A binder for this site on bacterial holo-[acyl-carrier-protein] synthase has two kinds of chemistry to satisfy. Aromatic rings and methionines, which favor being covered, lie among charged side chains, which are costly to pull away from water without offering them a partner.

The target sequence: MIIGIGVDVCDISRWEAAVQRHPGMVRKMLTHTEAVMPARSQAARFAAKEALYKALGGGEGLSWQDCEVVTDGEAVRFELRGSLARRAEELGVRRVHLSLTHDAGVAVAMVVCEG

The starting nanobody: QVQLQESGGGLVQAGGSLRLSCAASGRTFSIDVMGWFRQAPGKEREFVAAISWRSGMTNYADSVKGRFTISRDNAKNTVYLQMNSLKPEDTAVYYCAAESIRSADDSDFYWGQGTQVTVSS

A model of the two together, with the target as the first chain:
Amino acid sequence: MIIGIGVDVCDISRWEAAVQRHPGMVRKMLTHTEAVMPARSQAARFAAKEALYKALGGGEGLSWQDCEVVTDGEAVRFELRGSLARRAEELGVRRVHLSLTHDAGVAVAMVVCEG
Amino acid sequence: QVQLQESGGGLVQAGGSLRLSCAASGRTFSIDVMGWFRQAPGKEREFVAAISWRSGMTNYADSVKGRFTISRDNAKNTVYLQMNSLKPEDTAVYYCAAESIRSADDSDFYWGQGTQVTVSS
């Protein structure tokens, strides 16, 4: 059963400009592992986290640092912990599906939470 | 343009609490992340906390984790910083900030004017 769906888009050039800005806040939304990746991969991960929030139906106290997009072969997946793992458990989510792409200067992420 | 107006600063005893507010006005639809920075005398402005405007996900500086809570009220276009267990080291001017990264309009960073928080021992 689908519990929630989320989609989000992030412009890669605007992401690059934002992370070079000093001071800035958006880089702090990524984990250390994510933050050392190329700009297009970072933009995709930002979009993925925003899409995950939508798929979980929102909520307060959810930390950007409680999810990480990890590579699994040619695919990607979330690793959830802390606040986001608890939110997923509260909703009865058993699987989180993630797909990322980037083309035409944008990164797109789609998340499906399945119970 | 986005305008930010802070309020709620003041003088408080160590161990006490304050709640800061930052009201956003103008073209707020372009905001992706809001947060707080602070600057003590003679020091550089430092990150305190951030919240995604659209998602509500947060991050905190290590020095404030567990004591400060950032939240938002979308109906009022306002972000809050609840500061508990305050220490003299938290004394600073606190600045609200907003950042846009996905808007076609611009990718600007906006500052409020700042509000003074003084924690006495």

Residues are numbered sequentially along each chain, without an antibody numbering scheme. Each step mutates the template, meaning the best nanobody so far. All structures and effects here are computed, by predicting each complex and assessing its interface, and none is measured.

## Step 1: Positions 54 and 99

What happens with glutamate in place of Arg54 in CDR2 and aspartate in place of Glu99 in CDR3? The variant is expected to be a weaker binder. Arg54 only grazes the target's Glu50, whereas Glu54 brings a like charge close to it, a plausible source of repulsion. Asp99 keeps the salt bridge to target Arg21 but loses packing and the hydrogen bonds to the target backbone at Met25 and Val26. The two effects cannot be separated.

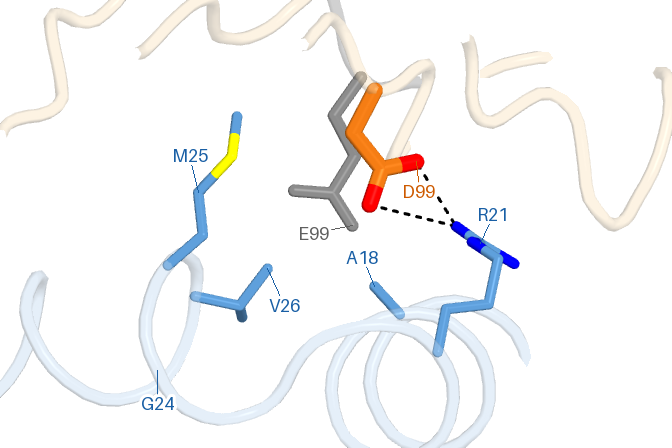
Aspartate (orange) in place of Glu99 (gray), with target Arg21, Met25 and Val26 in blue. The close-ups each come from a single predicted structure, whose polar contacts are dashed; the discussion ignores those that don't recur across predictions.

## Step 2: Positions 55 and 102

How about glycine in place of Ser55 in CDR2, with proline in place of Arg102 in CDR3? Computed binding goes down sharply. Glycine gives up serine's hydrogen bonds to target Glu50 and Tyr53, while proline loses arginine's salt bridge to target Asp8 and its contact with Phe46. Both newcomers also have unusual backbone preferences that may disturb their loops.

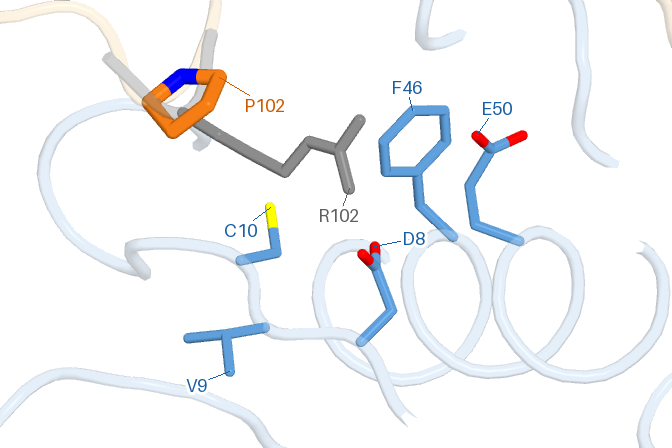
Proline in place of Arg102, with target Asp8 and Phe46.

## Step 3: Position 102

And serine in place of Arg102, by itself? Predicted binding is about the same, and the template stays. The contacts with target Asp8 and Phe46 vanish again, leaving a light touch on Arg14. They seem dispensable, which suggests that the previous loss comes from Gly55, from proline's rigidity, or from both.

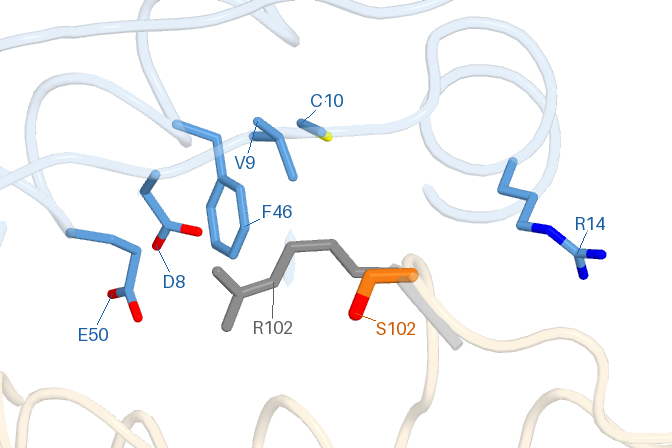
Serine in place of Arg102, with target Asp8, Arg14 and Phe46.

## Step 4: Position 34

What does lysine in place of Met34 do in CDR1? It is expected to hurt badly. Methionine only brushes target Met25, and lysine makes no lasting contact, so direct interactions explain little. This position usually points into a nanobody's core, where a charge could unsettle the fold. Packing does shift elsewhere, with the binder's Phe37 leaving target Pro23.

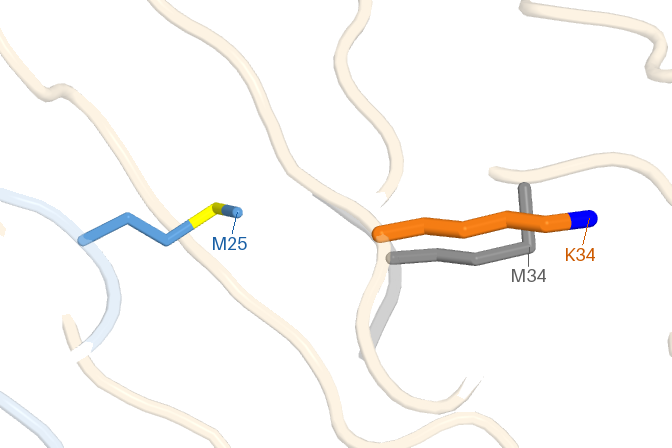
Lysine in place of Met34, with target Met25.

## Step 5: Positions 57 and 103

What comes of glutamate in place of Met57 in CDR2 and aspartate in place of Ser103 in CDR3? The pair comes out far behind in the prediction, with no reliable placement on the target. Met57 normally nestles among the target's Lys49, Tyr53, Leu62, Trp64 and Leu84, a largely nonpolar pocket that probably suits a carboxylate poorly. The change at Ser103, which makes a backbone hydrogen bond with target Arg14, may also contribute.

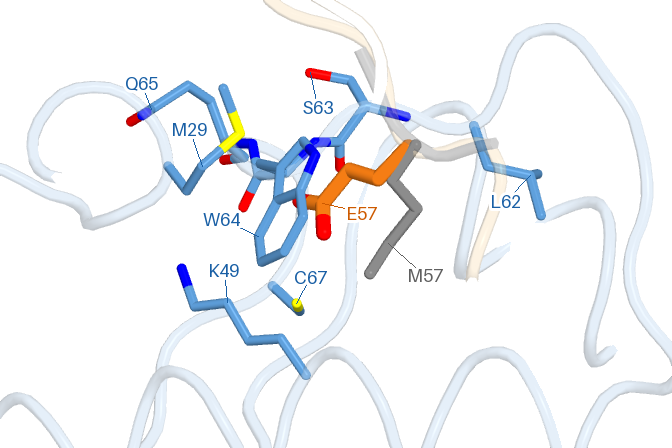
Glutamate in place of Met57, laid onto the template's pose, with target Lys49, Leu62 and Trp64.

## Step 6: Positions 101 and 102

How does CDR3 take alanine in place of Ile101 and tyrosine in place of Arg102? This is expected to reduce affinity greatly, and the modelled complex is too uncertain to read. In the template, Ile101 covers the target's Trp15, Ala18, Val26 and Phe46. Alanine is probably too small for that hydrophobic patch, though the bulky tyrosine could share the blame.

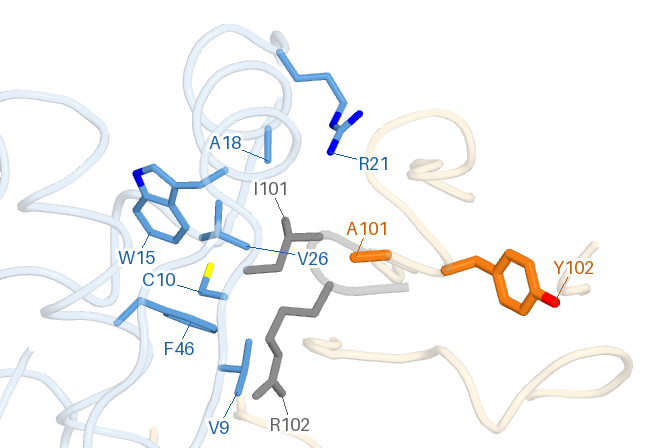
Alanine in place of Ile101 and tyrosine in place of Arg102, laid onto the template's pose, with target Trp15, Val26 and Phe46.

## Step 7: Position 52

What about glutamine in place of Ser52 in CDR2? The result is expected to be a much weaker binder. Glutamine preserves serine's hydrogen bond to target Glu50 and its contact with Trp64. However, the binder's Ser55 loses its own bond to that glutamate, and Met57 slips away from target Lys49 and Leu84. The longer side chain seems to hold its partners at its neighbors' expense.

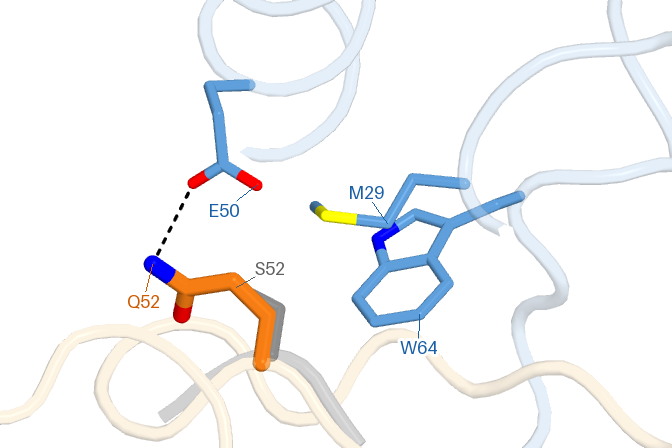
Glutamine in place of Ser52, with target Met29, Glu50 and Trp64.

## Step 8: Position 55

How does isoleucine in place of Ser55 fare? Computed binding goes down. Isoleucine rests against target Glu50 and Tyr53 and retains the backbone hydrogen bond with the latter, but it has no hydroxyl to offer the glutamate. Covering a carboxylate while removing one of its partners is the likely cost.

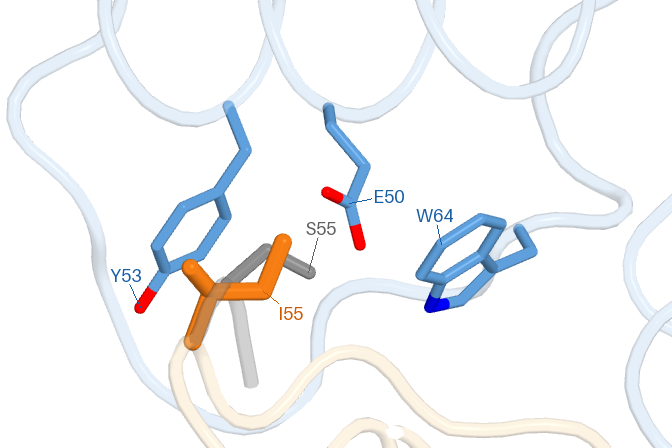
Isoleucine in place of Ser55, with target Glu50, Tyr53 and Trp64.

## Step 9: Position 105

Does glycine in place of Asp105 in CDR3 make a difference? It is expected to hurt. Aspartate has no stable target contact and glycine only skims target Arg14, so the effect is probably indirect, perhaps through a looser loop. Nearby packing rearranges, with the binder's Ala97 and Glu99 no longer lying against target Met25 and Arg21, respectively.

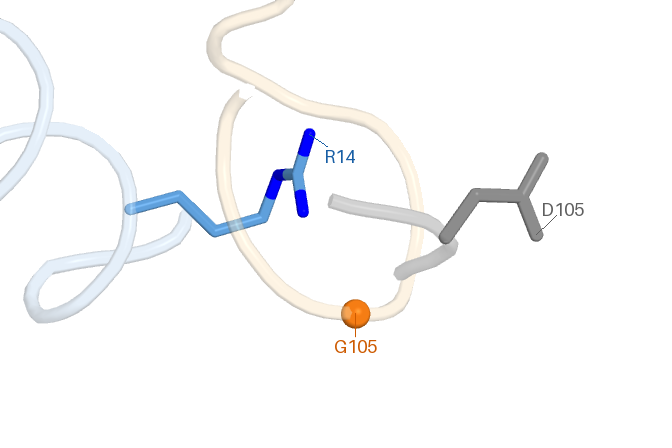
Glycine in place of Asp105, with target Arg14 and the old binder laid onto the new pose.

## Step 10: Position 99

What follows from leucine in place of Glu99? This mutation is expected to enhance affinity, and it joins the template. The salt bridge to target Arg21 and the hydrogen bonds to the target backbone give way to light contacts with the target's Ala18, His22, Met25, Val26 and Met29. The binder's Phe109 also gains target His22, while some other packing is lost.

The contacts alone do not explain the gain. In these mostly nonpolar surroundings, stripping water from a glutamate may cost more than its polar bonds repay.

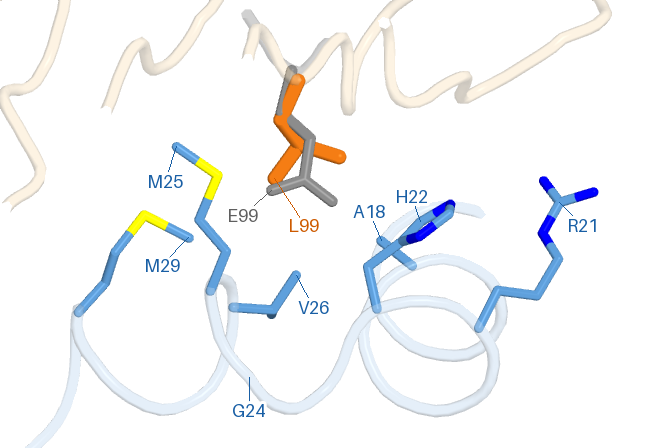
Leucine in place of Glu99, with target Arg21, Met25, Val26 and Met29.

## Step 11: Positions 57 and 102

On the Leu99 template, what do arginine in place of Met57 and tyrosine in place of Arg102 do? Computed binding falls steeply, and no dependable pose emerges. Arg102 only grazes target Val9 and Arg14 in this template, while Met57 still fills its pocket. A charge in that pocket is a reasonable suspect, but the tyrosine, also present in step 6, cannot be cleared.

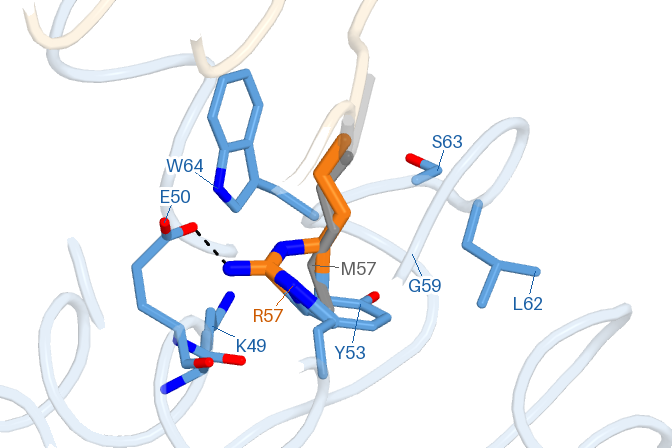
Arginine in place of Met57, with target Lys49, Tyr53, Leu62 and Trp64.

## Step 12: Positions 57 and 101

What of isoleucine in place of Met57 with asparagine in place of Ile101? The variant comes out far behind in the prediction, which cannot settle on how it docks. Asparagine brings a polar amide to a position that lies against target Trp15 and Phe46, and branched isoleucine may fit the Met57 pocket less well than a flexible chain. Either could be responsible.

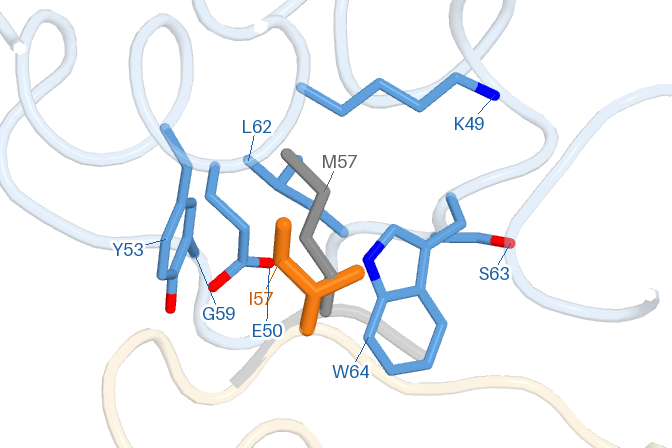
Isoleucine in place of Met57, with target Tyr53, Leu62 and Trp64.

## Step 13: Position 104

What does glutamate in place of Ala104 bring to CDR3? It comes out roughly level in the prediction and is not kept. Glutamate leans on target Arg14, which alanine hardly reaches, but forms no salt bridge. The binder's Ile101 loses its contact with the same arginine, so the changes may cancel.

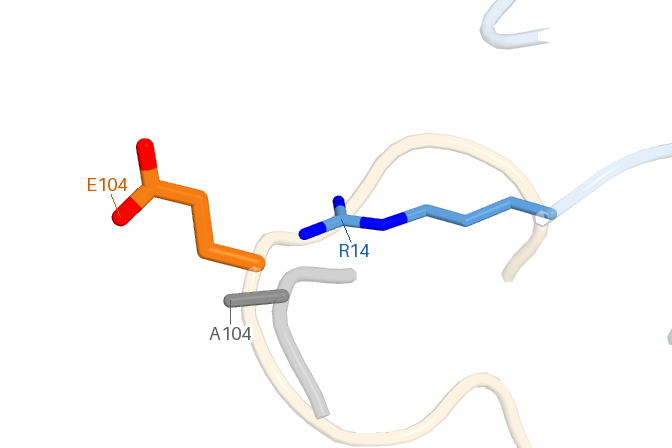
Glutamate in place of Ala104, with target Arg14.

## Step 14: Position 57

How does the pocket respond to phenylalanine in place of Met57? Expected affinity is essentially unchanged, so methionine stays. The ring keeps all of methionine's packing partners and also reaches target Cys67. The pocket appears to accept a larger hydrophobic side chain without rewarding it.

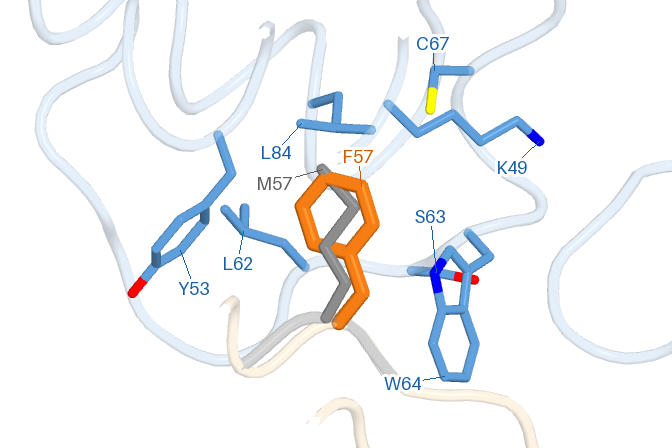
Phenylalanine in place of Met57, with target Tyr53, Trp64, Cys67 and Leu84.

## Step 15: Positions 101 and 103

What happens with leucine in place of Ile101 and valine in place of Ser103? Computed binding goes up, and both mutations enter the template. Leu101 stays on target Trp15 and Phe46 but releases Arg14, and Val103 trades a backbone hydrogen bond with that arginine for a glancing touch. The binder's Met57 adds packing against target Ser63. A better fit to the aromatic patch is possible, but the contacts give no clear cause, and neither mutation can be credited alone.

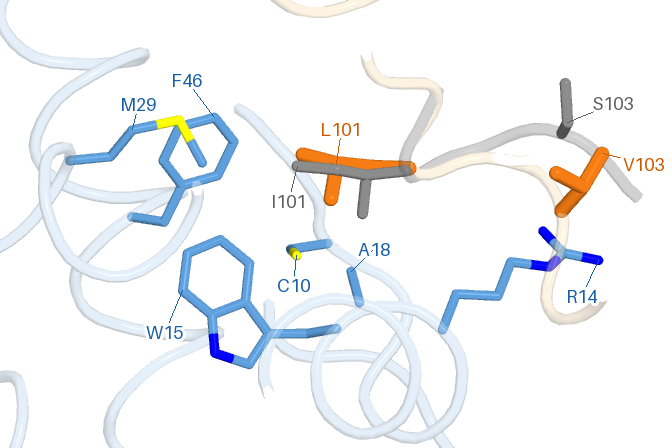
Leucine in place of Ile101 and valine in place of Ser103, with target Arg14, Trp15 and Phe46.

## Step 16: Positions 104 and 109

How do serine in place of Ala104 and aspartate in place of Phe109 fare in CDR3? Together they are expected to reduce affinity, and neither is kept. Ser104 gains a backbone hydrogen bond with target Arg14, and Asp109 forms a salt bridge to target Arg21 and a hydrogen bond to His22. However, the ring that covered target Met25 is gone, and the new polar bonds may not make up for it.

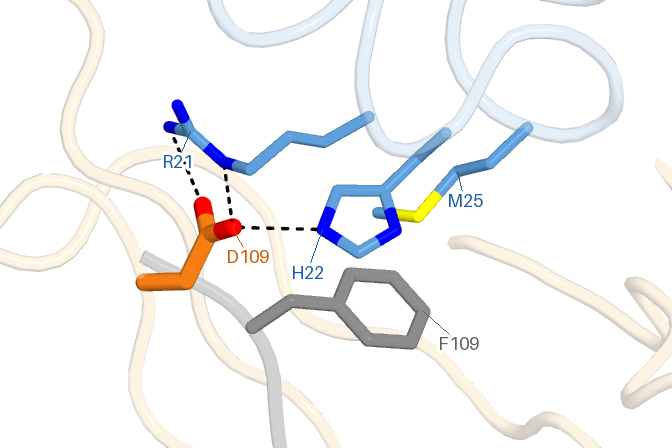
Aspartate in place of Phe109, with target Arg21, His22 and Met25.

## What the target favors

The best design comes from step 15 and is expected to be a much stronger binder than the start. It carries leucine in place of Glu99, leucine in place of Ile101 and valine in place of Ser103.

Its sequence: QVQLQESGGGLVQAGGSLRLSCAASGRTFSIDVMGWFRQAPGKEREFVAAISWRSGMTNYADSVKGRFTISRDNAKNTVYLQMNSLKPEDTAVYYCAALSLRVADDSDFYWGQGTQVTVSS

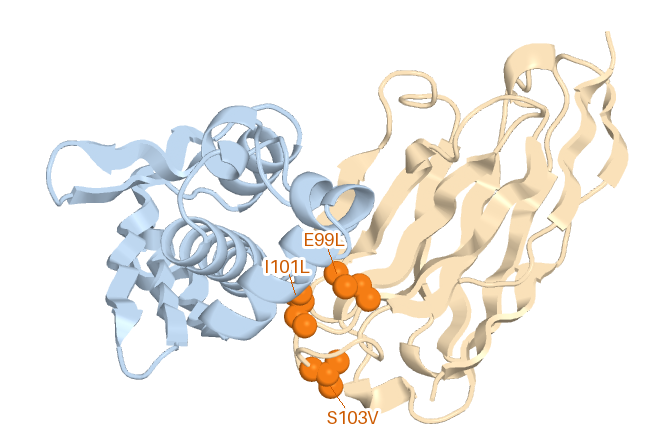
The final complex, with the target in pale blue, the binder in pale orange and the mutated side chains as orange spheres.

In the binder's CDR2, the predictions favor small hydrogen-bonding side chains, Ser52 and Ser55, facing target Glu50. Next to them, methionine or phenylalanine at binder position 57 fills the pocket around target Tyr53 and Trp64, while the binder's Thr58 pairs backbone to backbone with target Leu62 and Trp64.

In CDR3, they favor hydrophobic cover: Leu99 on target Met25 and Val26, Leu101 on target Trp15 and Phe46, and Phe109 on target His22 and Met25. Binder positions 102 and 104 have some freedom, tolerating serine and glutamate respectively.

The predictions argue against extra bulk at binder positions 52 and 55, lysine at 34 and glycine at 105. Less certainly, since these mutations come in pairs, they disfavor an acid at 54, a charge at 57 or 109, and a small or polar residue at 101. On this surface, nonpolar cover in the right places appears to be worth more than an extra salt bridge.